# Designing a nanobody against an L,D-transpeptidase

The target is the catalytic domain of an L,D-transpeptidase from Eubacteriales, a member of an enzyme family known for cross-linking bacterial cell walls. The site spans several strands and adjoining loops, with a mix of aromatic, charged and glycine residues.

Target sequence: MIKNKLSRENDEILDYSMFNIDMVEFVNRNKIESKTKYLLITSLTNKYTYVFQRLNSKWDLMYKWRCTVGKPSTPTITGIFNINGRRTAFGTDKYMVKYATRIKDGYYYHSILYDSTGSYVIDDRLGVAISHGCIRLDTNNAKWIYYNIPDGTTVVIK

Starting nanobody: QVQLVESGGGVVQTGDSLMLSCTVSGHTSSISEYGWFRQTPRKQREFVAAILTVEGFTIYGNSVKGRFTVSRDNAKNMVYLRMNSLKPEDTAVYFCAVMTDGGYNDNSAKSYSYWGQGTQVTVSS

A model of the two together, with the target as the first chain:
Amino acid sequence: MIKNKLSRENDEILDYSMFNIDMVEFVNRNKIESKTKYLLITSLTNKYTYVFQRLNSKWDLMYKWRCTVGKPSTPTITGIFNINGRRTAFGTDKYMVKYATRIKDGYYYHSILYDSTGSYVIDDRLGVAISHGCIRLDTNNAKWIYYNIPDGTTVVIK
Amino acid sequence: QVQLVESGGGVVQTGDSLMLSCTVSGHTSSISEYGWFRQTPRKQREFVAAILTVEGFTIYGNSVKGRFTVSRDNAKNMVYLRMNSLKPEDTAVYFCAVMTDGGYNDNSAKSYSYWGQGTQVTVSS
């Protein structure tokens, strides 16, 4: 067993000086590891989710998507995680969400809110902090993560 | 370890309502979902309902949608299943379960890590 693990606090081992300033520099300066060819970053302050792919041993930005995050009383978790699991949909008698991809515990990426049938949008607000902790994306973007981001992909949330 | 204990089962008549409870104890910090399943002697466990820990979203099996409601009380570590408009085909042993790891199978029992012992619900005509 390594006596003094360098990763005791995931947030503390990364250099966040370029976070929200130059996200490409942030991920590449830190040489962030991912078990897959993808890396996800979500900025809670700027309310963007970034998708990177590995190209020639570097992280290349593929997408930058507006997202909705947890409200201050029920915030989205921060740290370094690995994607693990997914569900097609969740809902109640009154509304549902689609294309849920698990970050950790009960925290998921998923779509905007639909009515209980999944046919009509009832809340498509992005770029705000109004969820109970999950990260909402435009439906096509949540769908893209659901189908394309394999388990084990690194997610950084700050 | 997580331990789950169901209660509230019994014998009722067609059209009646019943509420099942599940007490959850142990190491609960990594739970992503609570689920309810049911089983008859000759069939595989059937998904009934689930509720997410963070958002409180729910999902229901097609045969119970509109009649059953799943809910939680976080402070008491309790999960409930309110069953309305009960039918003879709802007769089964009902199980509470928790998901601690993700999976690809929607509503699959294989995705649930810890299970209660079950409580019998019998709906007579």
């Amino acid at each position: 067993m390594i006596k003094n693990k360098l990763s005791r606090e995931n947030d503390e081992i990364l250099d966040y000086s370029m976070f929200n300033i130059d996200m490409v520099e942030f991920v590449n300066r830190n040489k962030i590891e991912s078990k897959t060819k993808y890396l996800l970053i979500t900025s809670l302050t700027n309310k963007y989710t970034y998708v990177f792919q590995r190209l020639n041993s570097k992280w290349d930005l593929m997408y930058k998507w507006r997202c909705t995050v947890g409200k201050p009383s029920t915030p989205t978790i921060t740290g370094i995680f690995n994607i693990n699991g997914r569900r097609t949909a969740f809902g109640t008698d009154k509304y549902m969400v689609k294309y849920a991809t698990r970050i950790k515990d009960g925290y998921y990426y998923h779509s905007i809110l639909y009515d209980s049938t999944g046919s009509y949008v009832i809340d498509d607000r992005l770029g705000v902090a109004i969820s109970h902790g999950c990260i909402r994306l435009d439906t096509n973007n949540a769908k893209w993560i659901y189908y394309n981001i394999p388990d084990g992909t690194t997610v950084v949330i700050k | 370890q997580v331990q789950l204990v169901e209660s509230g089962g019994g014998v009722v008549q067609t059209g009646d309502s019943l509420m099942l409870s599940c007490t959850v104890s142990g190491h609960t910090s990594s739970i992503s979902e609570y689920g309810w399943f049911r089983q008859t002697p000759r069939k595989q466990r059937e998904f009934v309902a689930a509720i997410l820990t963070v958002e409180g979203f729910t999902i229901y099996g097609n045969s119970v949608k509109g009649r059953f409601t799943v809910s939680r009380d976080n402070a008491k570590n309790m999960v409930y299943l309110r069953m309305n408009s009960l039918k003879p085909e709802d007769t089964a042993v009902y199980f509470c379960a928790v998901m601690t790891d993700g999976g690809y199978n929607d509503n699959s029992a294989k995705s649930y890590s810890y299970w209660g012992q079950g409580t019998q619900v019998t709906v007579s005509s």

All structures and outcomes here are computed, and none is measured at the bench. Numbering is sequential along each chain and follows no antibody scheme. Each design adds mutations to the best binder so far, called the working design, and is compared with it.

## The binding loops and the strand around target F90

L52K+Y104D, in the binder's CDR2 and CDR3 loops, is predicted to be deleterious. Two largely hydrophobic side chains become charged, but neither this design nor the starting nanobody can be placed reliably on the target, so contacts offer no explanation.

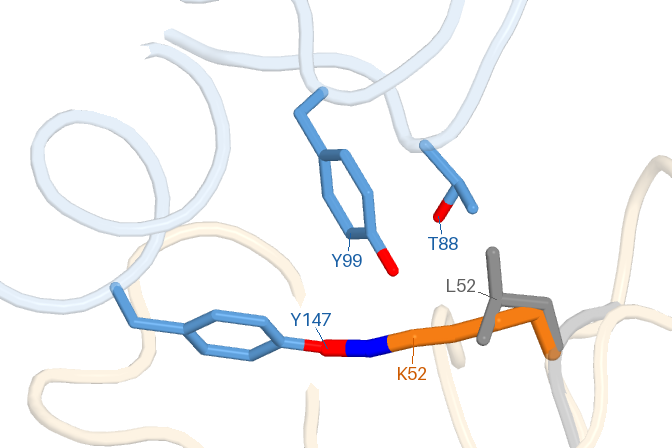
L52K near target T88, Y99 and Y147, with the old binder laid onto the new pose, the old side chain gray, the new one orange and target residues blue. Each close-up shows one of several predicted models, with close polar atoms joined by dashes; only those that persist from model to model count as bonds in the text.

I31F+E33Q+F57L is inferior by the score. It enlarges one CDR1 side chain, neutralizes another and removes a ring from CDR2. The binding geometry remains uncertain.

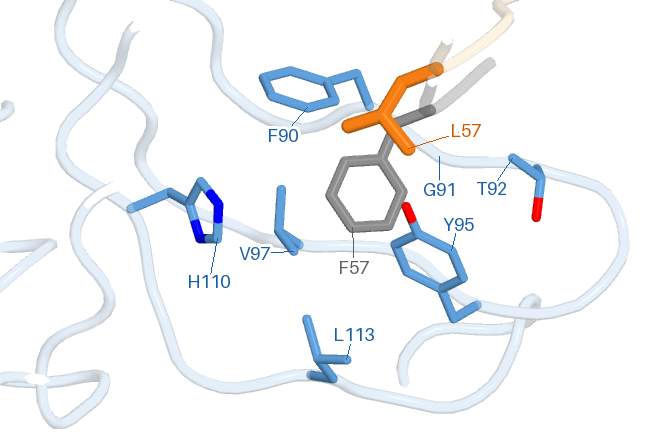
F57L near target F90, Y95, V97 and H110.

For F57I+Y104K, the predicted effect is negative. Two aromatic residues give way to a branched one and a cationic one, again with no dependable complex to interpret.

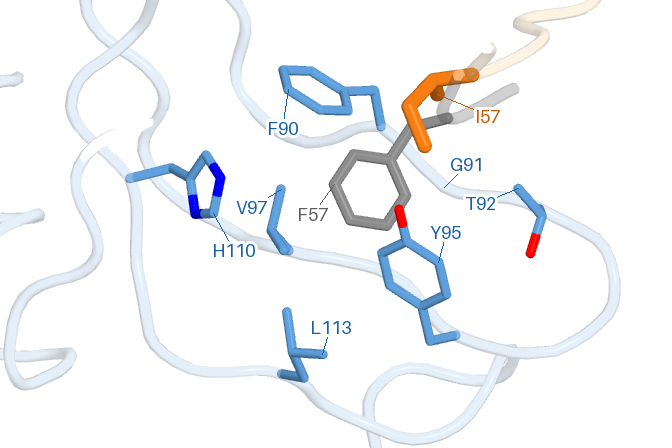
F57I near target F90, Y95, V97 and H110.

L52G+S108T is computed to be unfavorable. It strips a side chain from CDR2 and adds a methyl group in CDR3. Placement is still unresolved, and the starting nanobody remains the working design.

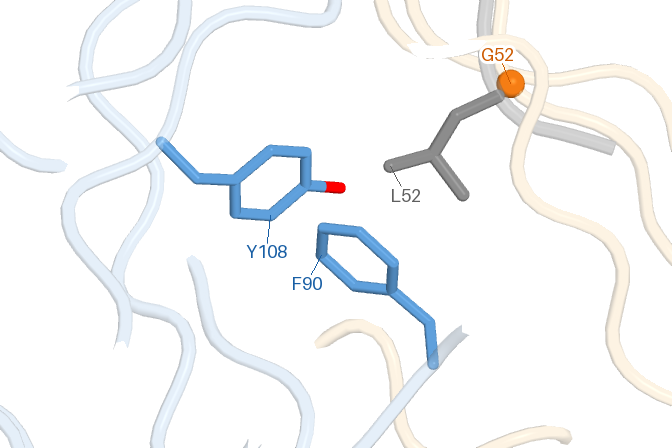
L52G beside target F90 and Y108.

S30G+F57Y is far superior by the score and becomes the working design. The binder now has a well-defined position. Its Y57 rests against target F90, G91, Y95, V97 and H110 and hydrogen-bonds to H110, while its G30 only grazes target D105. Tyrosine plausibly suits this patch by offering a ring to the nonpolar surface and a hydroxyl to the histidine, though the glycine could also help by reshaping CDR1.

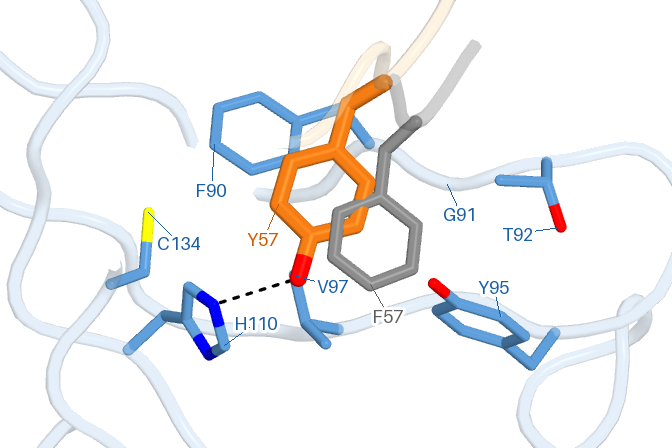
F57Y among target F90, G91, Y95, V97 and H110.

## CDR2, CDR3 and the target's arginines

L52I+G102D is predicted to be beneficial, and both mutations carry forward. Binder L52 contacts target F90 and Y108, whereas I52 keeps only F90. Binder position 102 stays at the fringe of target N84 and R102, and binder D101 loses its salt bridge to R102. These contacts do not explain the gain.

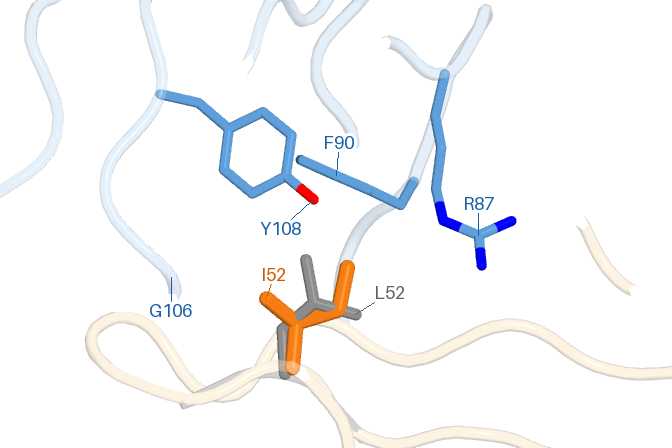
L52I with target R87, F90, G106 and Y108.

D102G+G103A+N107D is predicted to be about neutral and is not kept. Binder position 107 trades a hydrogen bond with target R87 for a salt bridge, and binder A103 preserves the backbone hydrogen bond to target R102. Binder N105 shifts a hydrogen bond from the target's R86 backbone to R87. The exchanges may simply balance.

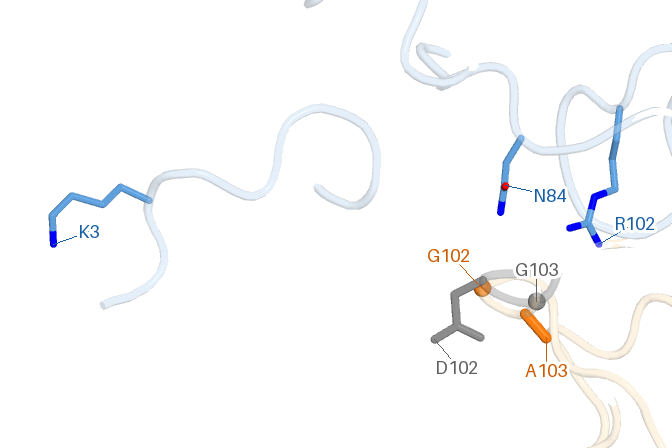
G103A and D102G near target K3, N84 and R102.

Y57F+D102G+S108N is computed to be strongly unfavorable. Binder F57 retains most of the tyrosine's packing but loses its contact and hydrogen bond with target H110. Binder E55 also loses hydrogen bonds to target H132 and G133, although binder G103 gains a backbone bond with target R86. Since binder positions 102 and 108 make little or no contact, the missing hydroxyl is the likeliest cause, but it is not tested alone.

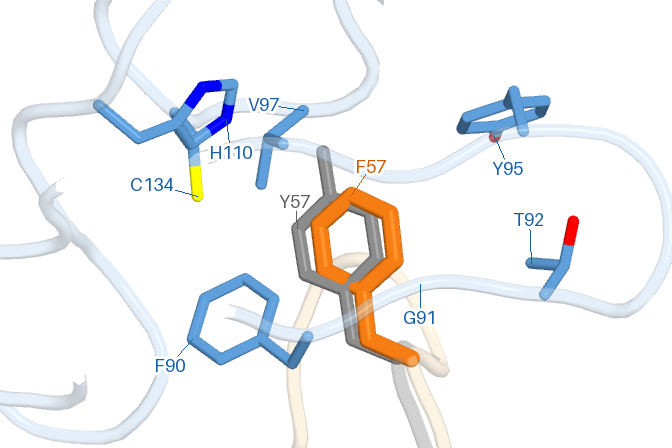
Y57F among target F90, Y95, V97 and H110.

G30R+I59Y+T100Y is predicted to bind much more weakly. Binder I59 lies against target R87 and F90, while Y59 hydrogen-bonds to R87 and leaves F90. Binder R30 and Y100 remain peripheral. Some contacts form elsewhere, but hydrogen bonds from binder N105 to the target's R86 backbone and from the binder's D106 backbone to target R87 disappear. The added bulk may disturb how CDR3 sits.

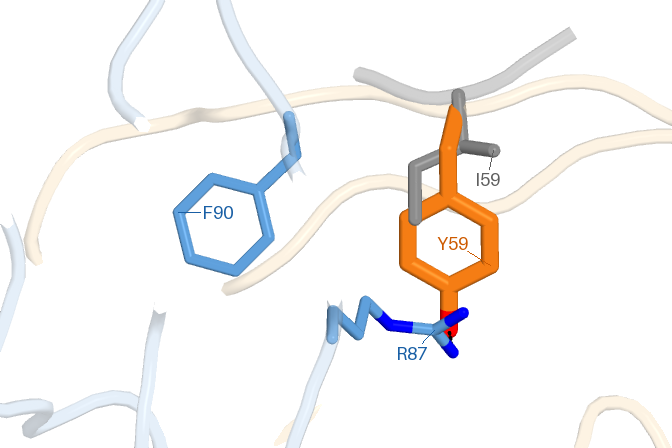
I59Y beside target R87 and F90.

With I52M+V54L+G103Q, the predicted effect is strongly negative. In the working design, binder I52 meets target F90, binder V54 fits against target G106, Y107 and G133, and binder G103 bonds through its backbone to target R102. With longer side chains at all three, no reliable arrangement emerges, perhaps because at least one lacks room.

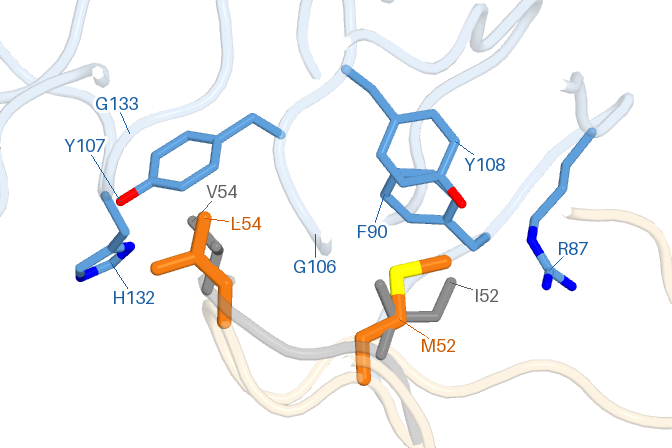
V54L and I52M with target F90, G106, Y107 and G133.

## Around target R87 and the G91 strand

E33Q+T58L+N105D is predicted to bind more tightly and becomes the working design. Target R87 changes partners: its salt bridge with binder E33 becomes a hydrogen bond with Q33, and it forms a new salt bridge with binder D105. Like the asparagine before it, that aspartate hydrogen-bonds to target Y108.

Binder L58 keeps the backbone pairing with target G91, exchanging threonine's side-chain hydrogen bond for packing against target T92. A better-placed negative charge, the added nonpolar contact or both may account for the gain.

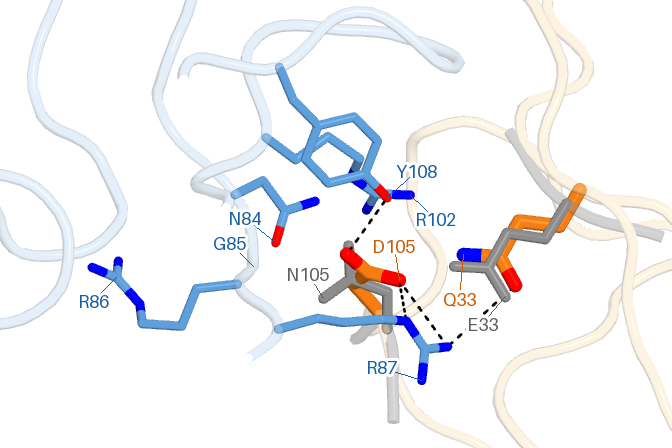
N105D and E33Q around target G85, R87, R102 and Y108.

L58T+D102G, a pair of reversions, is inferior by the score. Binder T58 regains its hydrogen bond to the target's G91 backbone but gives up T92. Binder G102 makes only glancing contact, and binder D105 loses its packing against target G85. The result suggests that an extra hydrogen bond need not repay lost packing.

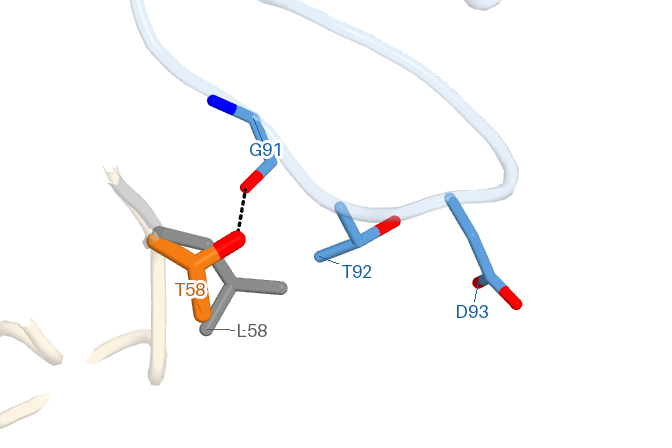
L58T beside target G91, T92 and D93.

Y57F+D105S is predicted to be deleterious. Binder F57 still touches target H110 but cannot hydrogen-bond to it, and it loses target Y95. Binder S105 keeps the bond to target Y108 without the aspartate's packing or its salt bridge to target R87. Binder S32, Q33 and D101 also lose hydrogen bonds. Either mutation could be responsible.

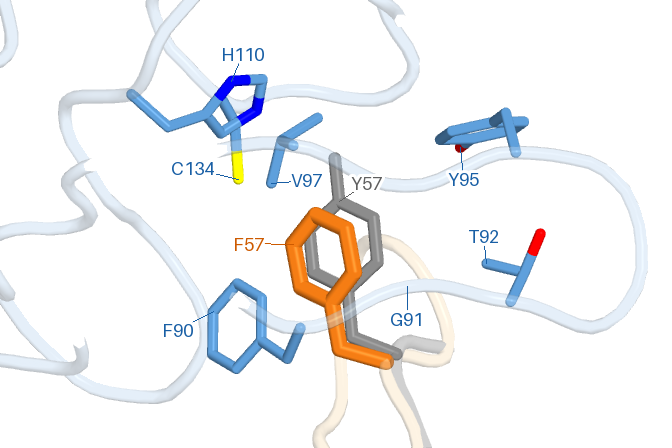
Y57F with target F90, Y95, V97 and H110.

The predicted effect of L58T+S108N+A109P is negative. Binder T58 again gives up target T92. Binder positions 108 and 109 have no lasting target contact before or after, yet the salt bridge to target R87 moves from binder D105 to D106. Proline restricts the backbone, so an indirect change in CDR3 shape is plausible.

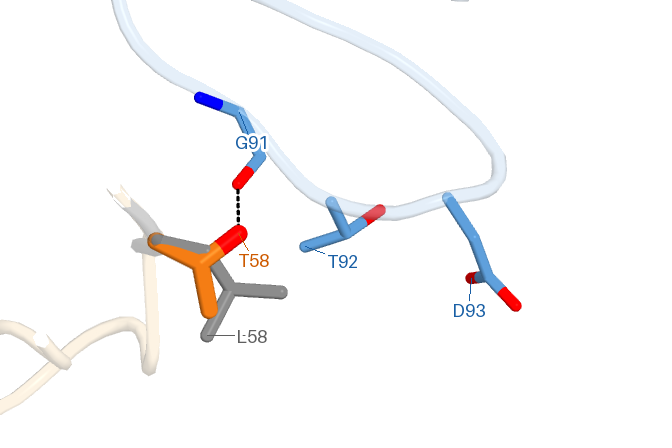
L58T near target G91, T92 and D93.

## The CDR2 turn and its flank

V54L+G56Y is far inferior by the score. Beforehand, binder V54 sits against target G106, Y107 and G133, and binder G56 just brushes target T92. Afterward, the binder cannot be placed with confidence. Both designs containing V54L share this fate, which suggests a tight space, although replacing a flexible glycine with tyrosine could itself distort the turn.

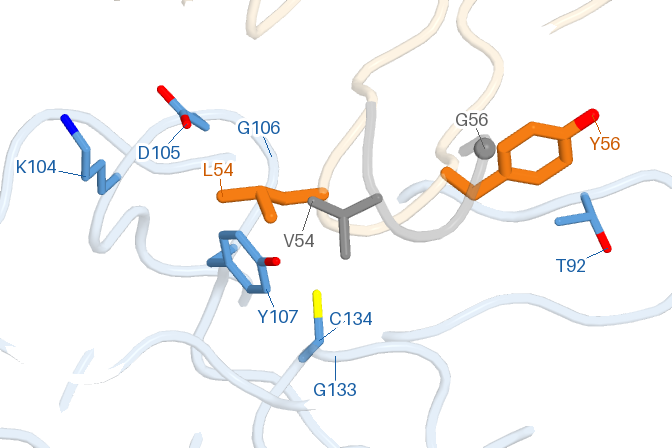
V54L and G56Y, laid onto the earlier design's pose, near target T92, G106, Y107 and G133.

L58F+I59L is computed to be unfavorable. Binder F58 keeps its contacts with target G91 and T92 and reaches D93, while binder L59 touches target F90 as well as R87. The contacts grow, so they do not explain the decline.

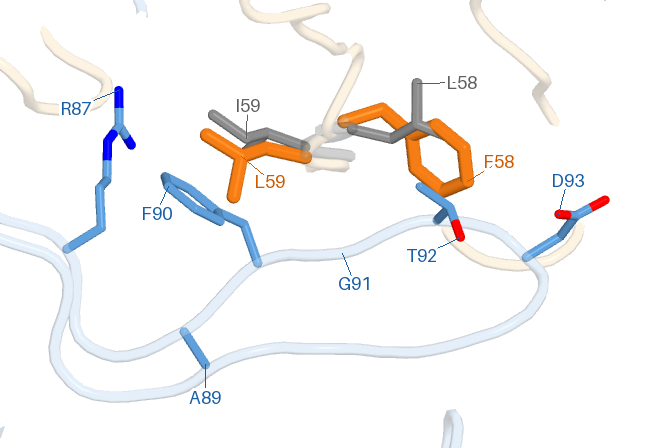
L58F and I59L with target R87, F90, G91, T92 and D93.

## The whole interface

The best design overall carries S30G+E33Q+L52I+F57Y+T58L+G102D+N105D. It is far superior to the start by the score, and its interface is predicted with confidence.

Final sequence: QVQLVESGGGVVQTGDSLMLSCTVSGHTSGISQYGWFRQTPRKQREFVAAIITVEGYLIYGNSVKGRFTVSRDNAKNMVYLRMNSLKPEDTAVYFCAVMTDDGYDDNSAKSYSYWGQGTQVTVSS

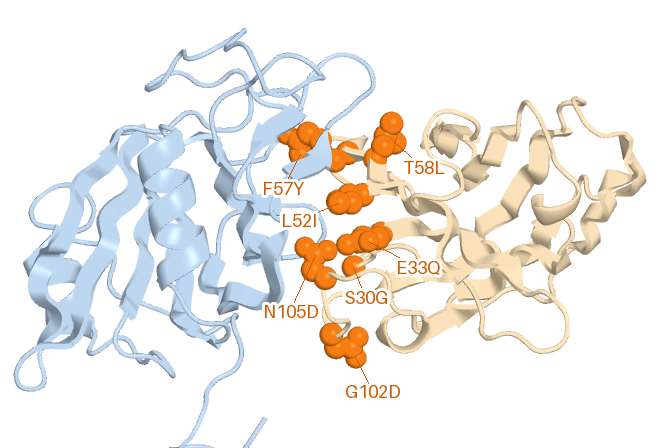
The final complex, with the target pale blue, the binder pale orange and side chains that differ from the start as orange spheres.

The predictions favor an interface anchored by CDR2. The best-supported choice is tyrosine at binder position 57, packing near target F90 and hydrogen-bonding to target H110. Around it, they favor moderately sized aliphatic side chains: binder I52, V54, L58 and I59. Binder E55, never mutated, adds hydrogen bonds to the target loop from H132 to C134.

CDR1 and CDR3 supply polar partners for the target's basic residues. The favored arrangement sets an acidic binder D105 and a neutral Q33 against target R87. Binder S32 and the backbones of D101 and G103 engage target R102, and binder D101 forms a salt bridge with target K104.

In the binder, the predictions argue against removing the hydroxyl at 57, adding bulk at 54, 56 or 59, returning to threonine at 58, or losing the charge at 105. Every design changes more than one residue, so each of these preferences is an inference from combinations.